The target was an N-acetyltransferase from Actinomycetes.

Target sequence: MVQPILPPGFAVPPPLRDERFHLEPLTPAHNARDHAAWTTSIDHIRATPGFAGRAWPGIAASLEENESSLRRHEEDAAARRGFACAVLDAASGEYLGCVYFYPPRSAEFDVDARSWVRADWARLDALLHDIVRAWLGRCWPWRSPDYAVR

Starting binder sequence: MSAFERLIRLAEAAPESLPLDRPFRIRDAYEQRIGSRTYYFLIDDNGDRYQFDERGRKLFPLQ

Backbone model:
């Protein structure tokens, strides 16, 4: 059984709200926008630091399969096993990408963190990374995150 | 033997027989009941998670 990744009683931080990015918990309500965003950016996401060699994204999934992934993220967050967020443009509400905090892949880290943006918004990747890294240090209890540098 | 137990044994003994398009080395597995359905999840040594249906058939890698 996958164990919670937060200390007992640690309050889940509020979603990140920044000048450029508004994050919110990734849920099935995002399904259509999330699916459109990543299925048009597969090669780009696979080249994003932290995604090389991962199974996802692979061949494009159906909307039903994608909804199942998002439902698992919602359940994981409720159980404190992992946390995924949709990344929205603060001004327009445009769906830009995702951020994931999940169990570490090795003992030297205390969380596996990943983020991606759409191919047509690639210029925002480094900025999102910097803002998310600052958020990890400020608000989350993890002192040794595995979050690929940009 | 349950479908979940069969899936685990297959993943351990003959991972190439899984309906996956890539190598798989099992690290963890669990089942989860949601409503009337049970889902099976396998996690490989790269941290990739796959969801399978009640019969232990491949569905897809999770994001």
């Amino acid at each position: 059984m996958v164990q919670p990744i937060l200390p007992p009683g640690f309050a889940v931080p509020p979603p990140l709200r920044d000048e450029r990015f508004h994050l919110e918990p990734l849920t099935p309500a995002h399904n259509a926008r999330d699916h459109a965003a990543w299925t048009t950016s597969i090669d780009h996401i696979r080249a994003t630091p932290g995604f090389a060699g991962r199974a996802w994204p692979g061949i494009a999934a159906s909307l039903e399969e994608n909804e199942s992934s998002l439902r698992r993220h919602e359940e994981d967050a409720a159980a404190r096993r992992g946390f995924a967020c949709a990344v929205l443009d603060a001004a327009s509400g445009e769906y830009l990408g995702c951020v994931y905090f999940y169990p570490p892949r090795s003992a030297e880290f205390d969380v596996d963190a990943r983020s991606w943006v759409r191919a047509d918004w690639a210029r925002l990747d480094a900025l999102l990374h910097d803002i998310v890294r600052a958020w990890l240090g400020r608000c989350w209890p993890w002192r040794s995150p595995d979050y690929a540098v940009r | 033997m349950s479908a979940f137990e069969r899936l685990i044994r297959l993943a351990e003994a003959a991972p190439e027989s899984l309906p996956l398009d890539r190598p798989f080395r099992i690290r963890d597995a669990y089942e989860q009941r949601i409503g009337s359905r049970t889902y099976y999840f396998l996690i490989d040594d790269n941290g990739d998670r796959y969801q399978f249906d009640e019969r232990g058939r491949k569905l897809f890698p999770l994001q």

Every structure and outcome described here was computed, and none was measured in a lab.

## Mutant 1: F60M

The F60M mutant's predicted affinity for the target decreased relative to the starting design, which remained the baseline. On the binder's fourth strand, F60 had rested against target helix residues E65 and S68. Methionine kept E65 but exchanged S68 for target A61. New contacts from binder Y30 and I34 to target R72 and R71, respectively, did not compensate. A flexible chain may have fitted this helical surface less well than the phenyl ring.

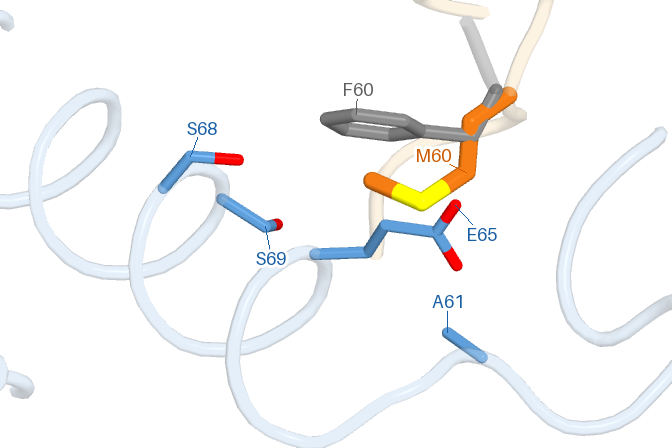
F60M beside target A61, E65, S68 and S69, with the old side chain in gray, the new one in orange and target residues in blue. Dashes in these pictures mark polar contacts in a single prediction; the description keeps to bonds found in a majority of the models.

## Mutant 2: R49Y

Against the target, the R49Y form was predicted to perform far worse than the baseline. R49, on the binder's third strand, had formed a salt bridge with target D76. Tyrosine has no positive charge to offer that carboxylate, a plausible cause of the drop. The mutant could not be placed reliably on the target, so its contacts were unknown.

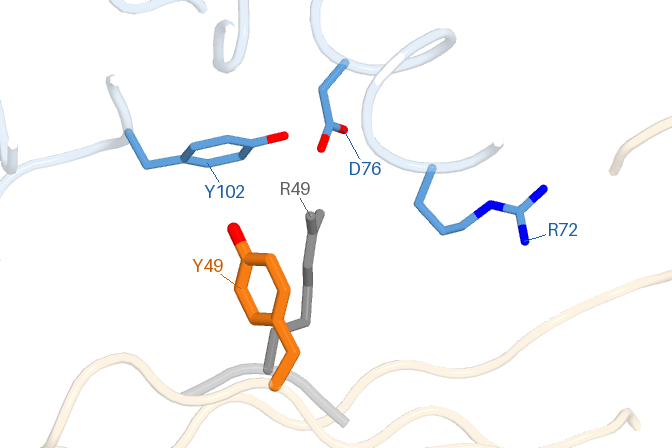
R49Y laid onto the earlier design's pose, with target R72, D76 and Y102.

## Mutant 3: D48F and F60R

With D48F and F60R, the binder was expected to bind much more weakly. Its third-strand D48 had lain against target R54 and A55 and hydrogen-bonded to the A55 backbone, a bond that a phenylalanine side chain cannot make. F60R meanwhile replaced the ring beside target E65 and S68 with a long, charged chain. No dependable complex emerged, and the cost of each substitution could not be separated.

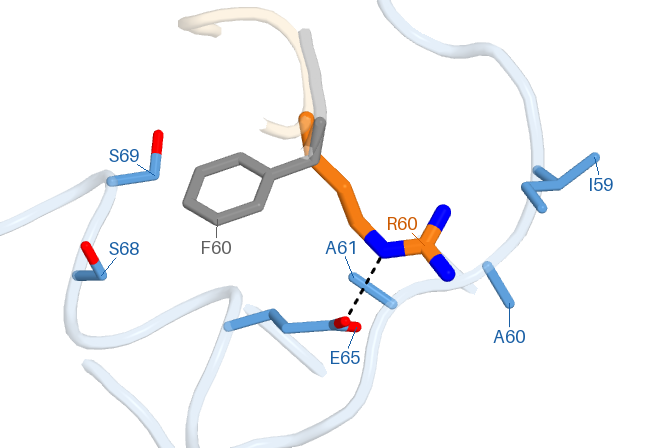
F60R with target I59, A60, A61, E65, S68 and S69.

## Mutant 4: G47R and Q63R

The computed affinity of the G47R and Q63R mutant fell sharply. Binder G47, on the third strand, had made no lasting target contact. The binder's terminal Q63, however, had hydrogen-bonded to target D34, N66 and Y100 and nestled against W56 and H73. Arginine may have been too large for that site, or losing glycine may have strained the strand. The mutant's placement was too uncertain to tell.

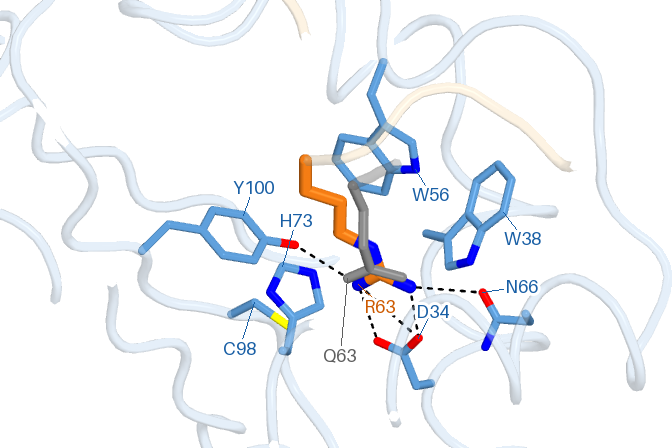
Q63R among target D34, W56, N66, H73 and Y100.

## Mutant 5: N46E

The N46E form fared far worse than the baseline in the prediction. In a binder loop, N46 had hydrogen-bonded to the backbone of target G53. Glutamate is longer, negatively charged and unable to donate a side-chain hydrogen bond, and any of these differences could have disrupted that contact. No clear binding position was found.

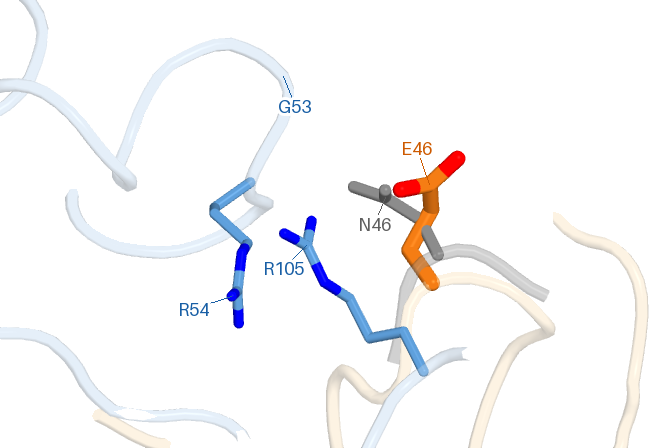
N46E near target G53, R54 and R105.

## Mutant 6: R22W and R49I

Making R22W and R49I was predicted to weaken binding greatly. Binder loop residue R22 had hydrogen-bonded to the backbone of target G53 and R54 and leaned on A55, while binder R49 had paired with target D76. Two largely hydrophobic side chains were unlikely to reproduce those polar interactions. The complex was left poorly defined, and neither substitution could be blamed alone.

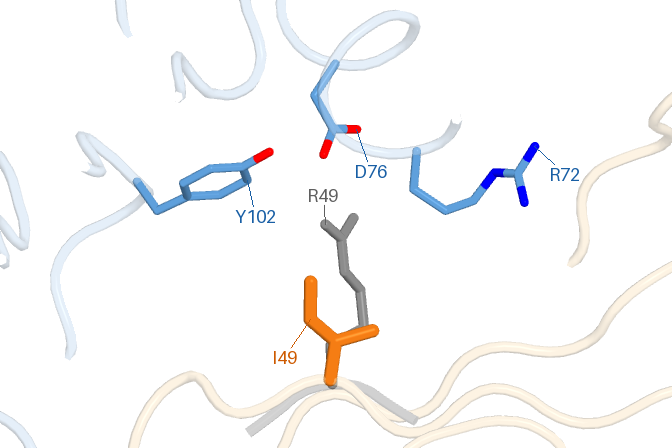
R49I superimposed on the earlier design's pose, with target R72, D76 and Y102.

## Mutant 7: N46D

The N46D mutant's modelled affinity dropped steeply, and its position on the target was unresolved. Aspartate is nearly the same size as asparagine, so extra length could not explain both acidic substitutions at binder position 46. More likely, the bond to the target G53 backbone needed the amide's hydrogen-bond donor, or the site tolerated a negative charge poorly.

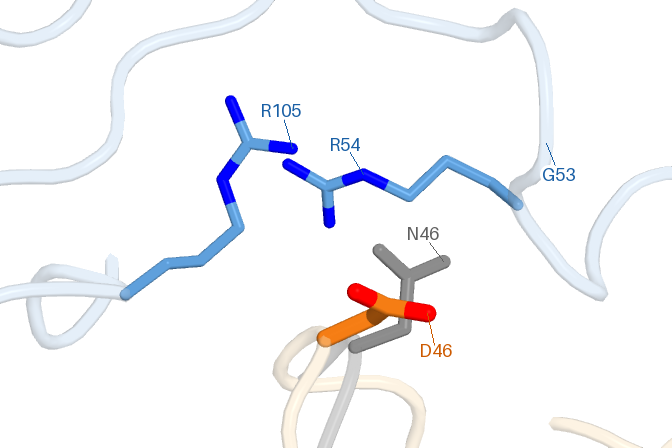
N46D alongside target G53, R54 and R105.

## Mutant 8: I34S and Q63H

The form carrying I34S and Q63H was predicted to perform worse than the baseline. On the binder's first strand, I34 had only grazed target R72, whereas serine hydrogen-bonded to R72 and E75. Histidine at the binder's end kept the bonds to target D34 and Y100 and lay against W56 and Y100, but lost N66 and H73.

Elsewhere, binder Q51 gave up its bond to target S68, P61 left target A55, and R49 came near the like charge of target R81. These changes may have outweighed the new bonds, although neither substitution was isolated.

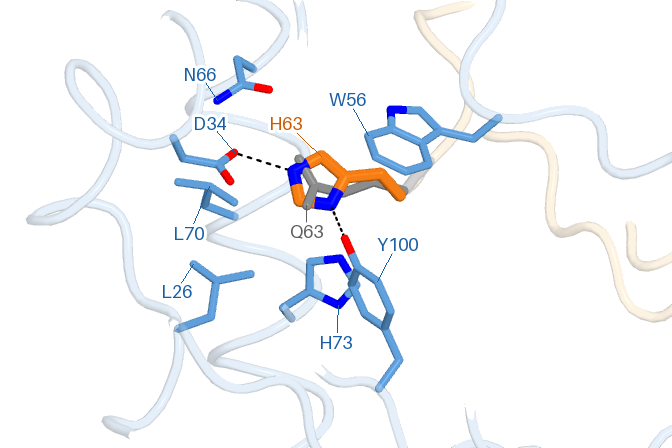
Q63H with target D34, W56, N66, H73 and Y100.

## Mutant 9: N46S

With N46S, the binder was expected to bind far less well, and no trustworthy complex was obtained. Serine is neutral and can donate a hydrogen bond, but may have been too short to reach the target G53 backbone. Together with N46E and N46D, this suggested that the binder loop needed both the reach and the amide chemistry of asparagine.

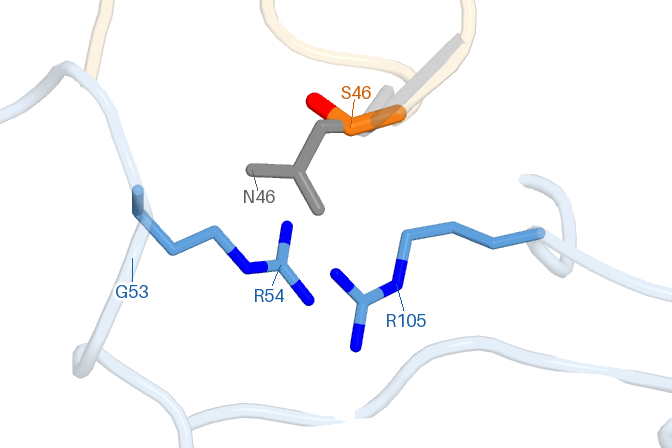
N46S next to target G53, R54 and R105.

## Mutant 10: R22F and L59Y

Predicted affinity decreased for the R22F and L59Y mutant. Phenylalanine lost the hold that binder R22 had on target G53, R54 and A55 and formed nothing stable in its place. On the binder's fourth strand, L59 had only brushed target E65, and tyrosine found no consistent partner. Losing the arginine's hydrogen bonds seemed the likelier cause, though the paired substitutions could not establish it.

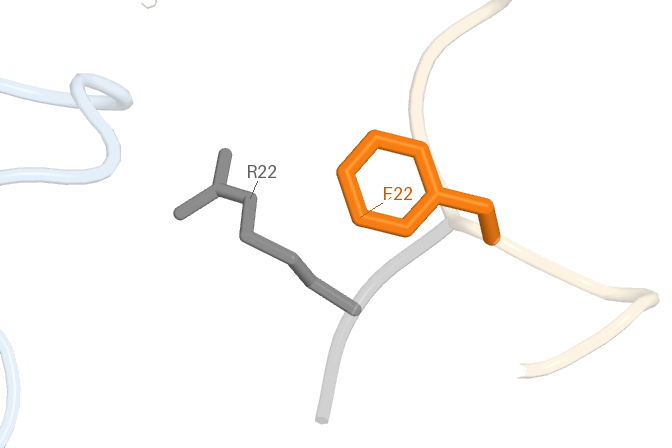
R22F with the old binder laid onto the new pose and no target residue near enough to draw.

## Mutant 11: F60Y

Against the target, the F60Y form was computed to do far worse than the baseline. The substitution added only a hydroxyl to the binder ring beside target E65 and S68, yet left no well-defined binding arrangement. The hydroxyl may have lacked room or a hydrogen-bond partner. Considered with F60M, the result pointed to a preference for an unsubstituted phenyl ring.

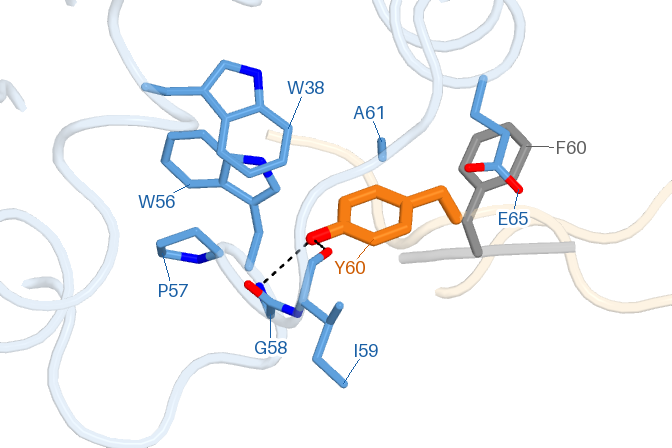
F60Y with target W38, W56, I59, A61 and E65.

## Mutant 12: N46D and Q51M

Introducing N46D and Q51M was expected to make binding much poorer. Besides changing the binder's contact with target G53, this removed the third-strand amide, Q51, that had hydrogen-bonded to target S68. No reliable placement resulted. Because N46D alone had already caused a large drop, the mutant showed only that methionine did not rescue it.

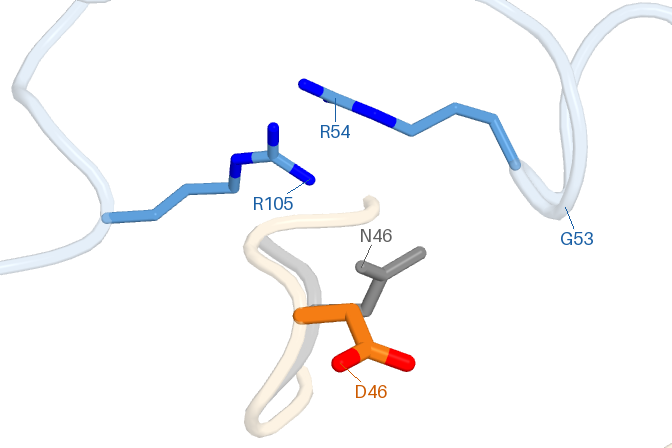
N46D and target residues G53, R54 and R105.

## Mutant 13: F41Y and R49M

The F41Y and R49M mutant's predicted affinity fell greatly, and its contacts could not be assigned. F41, on the binder's second strand, had rested against target R72, and tyrosine added a polar group to that ring. Methionine kept a long chain at binder position 49 but lacked the charge for target D76. Each mutant lacking R49 had fared badly, consistent with a need for the salt bridge, though F41Y may also have contributed.

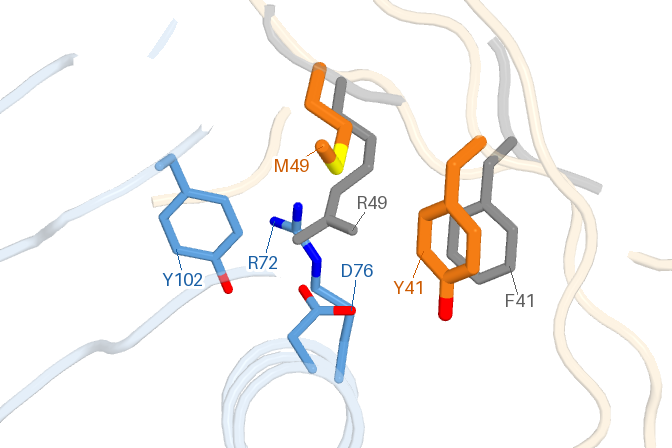
R49M and F41Y with target R72, D76 and Y102.

## Mutant 14: N46E and F60Y

The form combining N46E and F60Y was predicted to fall far below the baseline, which was still the starting design. It altered both the binder amide that bonded to target G53 and the ring beside target E65 and S68, and gave no credible complex. Each substitution had been very damaging alone, and there was no sign that either offset the other.

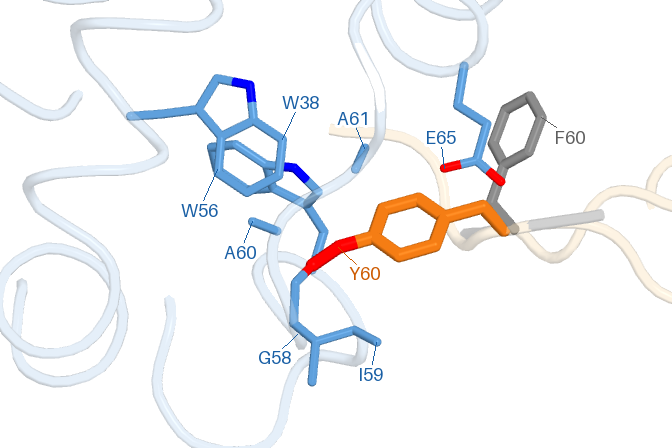
F60Y near target W38, W56, G58, A61 and E65.

## Mutant 15: I34N

With I34N, the binder was predicted to bind better, and this mutant became the baseline. On the binder's first strand, isoleucine's glancing contact with target R72 gave way to a hydrogen bond from asparagine to target E75. A polar side chain probably suited this charged helical face better than a hydrophobic one with little to bury against. As the only substitution, I34N could be credited with the gain.

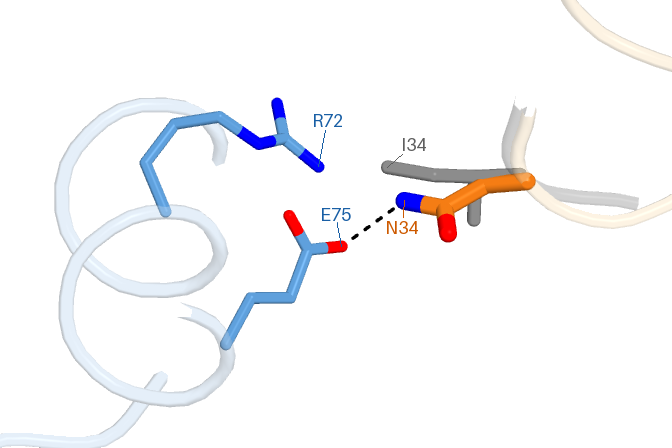
I34N beside target R72 and E75.

## Mutant 16: Q63K

The computed affinity of the Q63K mutant decreased sharply from the I34N baseline, which was retained. There, binder Q63 had hydrogen-bonded to target D34, N66 and Y100 and lain against W56 and Y100, while its backbone bonded to target S69 and H73. Lysine left the binder without a settled position. As with the mutant containing Q63R, a long, positive side chain appeared ill suited to this partly aromatic site, despite the nearby aspartate.

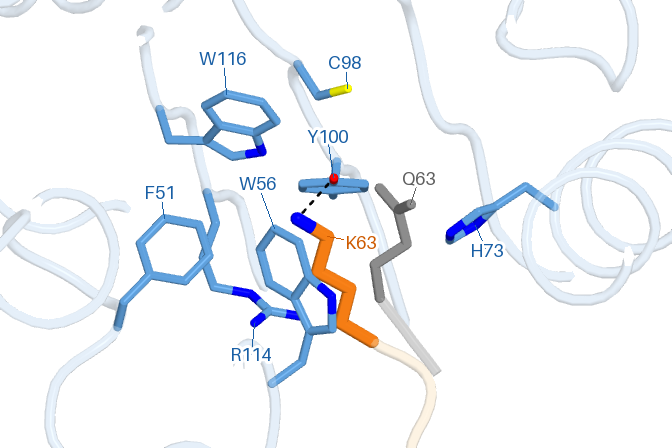
Q63K among target W56, H73, Y100, R114 and W116.

## Mutant 17: N34S and Q63P

The form with N34S and Q63P was predicted to outperform the baseline, and both substitutions were carried forward. Binder S34 preserved the hydrogen bond to target E75. Proline gave up glutamine's hydrogen bonds and sat against target W56, H73 and Y100, plausibly because its compact ring suited their aromatic faces. Binder Y30 also gained contact with target V2, and Q32 bonded to target R81. Binder Q51 touched target R72 instead of hydrogen-bonding to it, and F60 lost target S68.

The gain could not be divided between the substitutions. However, this sequence differed from mutant 8 only at binder position 63, so with S34 present the predictions favored proline over histidine.

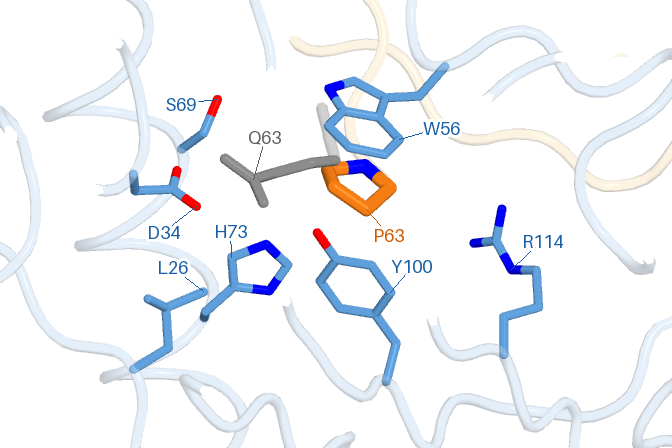
Q63P with target D34, W56, S69, H73 and Y100.

## Mutant 18: Q32I and L62T

Adding Q32I and L62T was expected to weaken binding, so neither was kept. On the binder's first strand, isoleucine traded the Q32 hydrogen bond to target R81 for close contact with R72 and E75. In the binder's tail, threonine kept leucine's contact with target S69 and added a bond to R72.

Binder R49 gained contact with target Y102 but approached the positive charges of R72 and R114. Also lost were the binder D21 salt bridge to target R46, the Y39 contact with target R72, and the N46 backbone bond to target R105. This wider rearrangement may have cost more than the local contacts added.

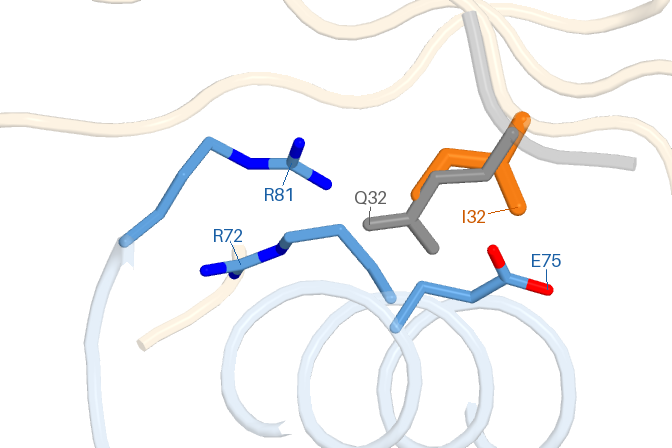
Q32I with the old binder laid onto the new pose, showing target R72, E75 and R81.

## What the predictions favored

The best design was mutant 17, which differed from the start by I34S and Q63P. It was predicted to bind far better than the start, with a confidently modelled interface.

Final binder sequence: MSAFERLIRLAEAAPESLPLDRPFRIRDAYEQRSGSRTYYFLIDDNGDRYQFDERGRKLFPLP

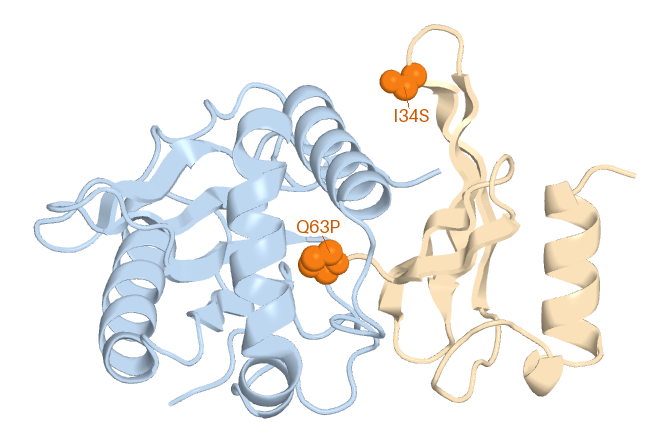
The whole final complex, with the target in pale blue, the binder in pale orange and the I34S and Q63P side chains as orange spheres.

At the target's G53 to A55 loop, the predictions favored polar side chains able to bond to backbone: binder R22, N46 and D48, supported by Y50 and P61 against target A55. The evidence was strongest for asparagine at 46, which also bonded to target R105 in the final design. R22 and D48 were changed only in double mutants.

Along the target's helix, the predictions favored binder R49 for target D76, an unmodified F60 ring against target E65, and a small hydrogen-bond donor, serine or asparagine, at binder position 34 for target E75. Binder Y39, F41 and Q51 lay against target R72, and Q32 bonded to target R81, but none was tested alone. At the site formed by target W56, H73 and Y100, the preferred design placed a compact, neutral proline.

The predictions argued against a long, positive side chain at binder position 63, loss of the charge at 49, an acid or serine at 46, and methionine or tyrosine at 60. Even substitutions as conservative as N46D and F60Y carried large predicted costs.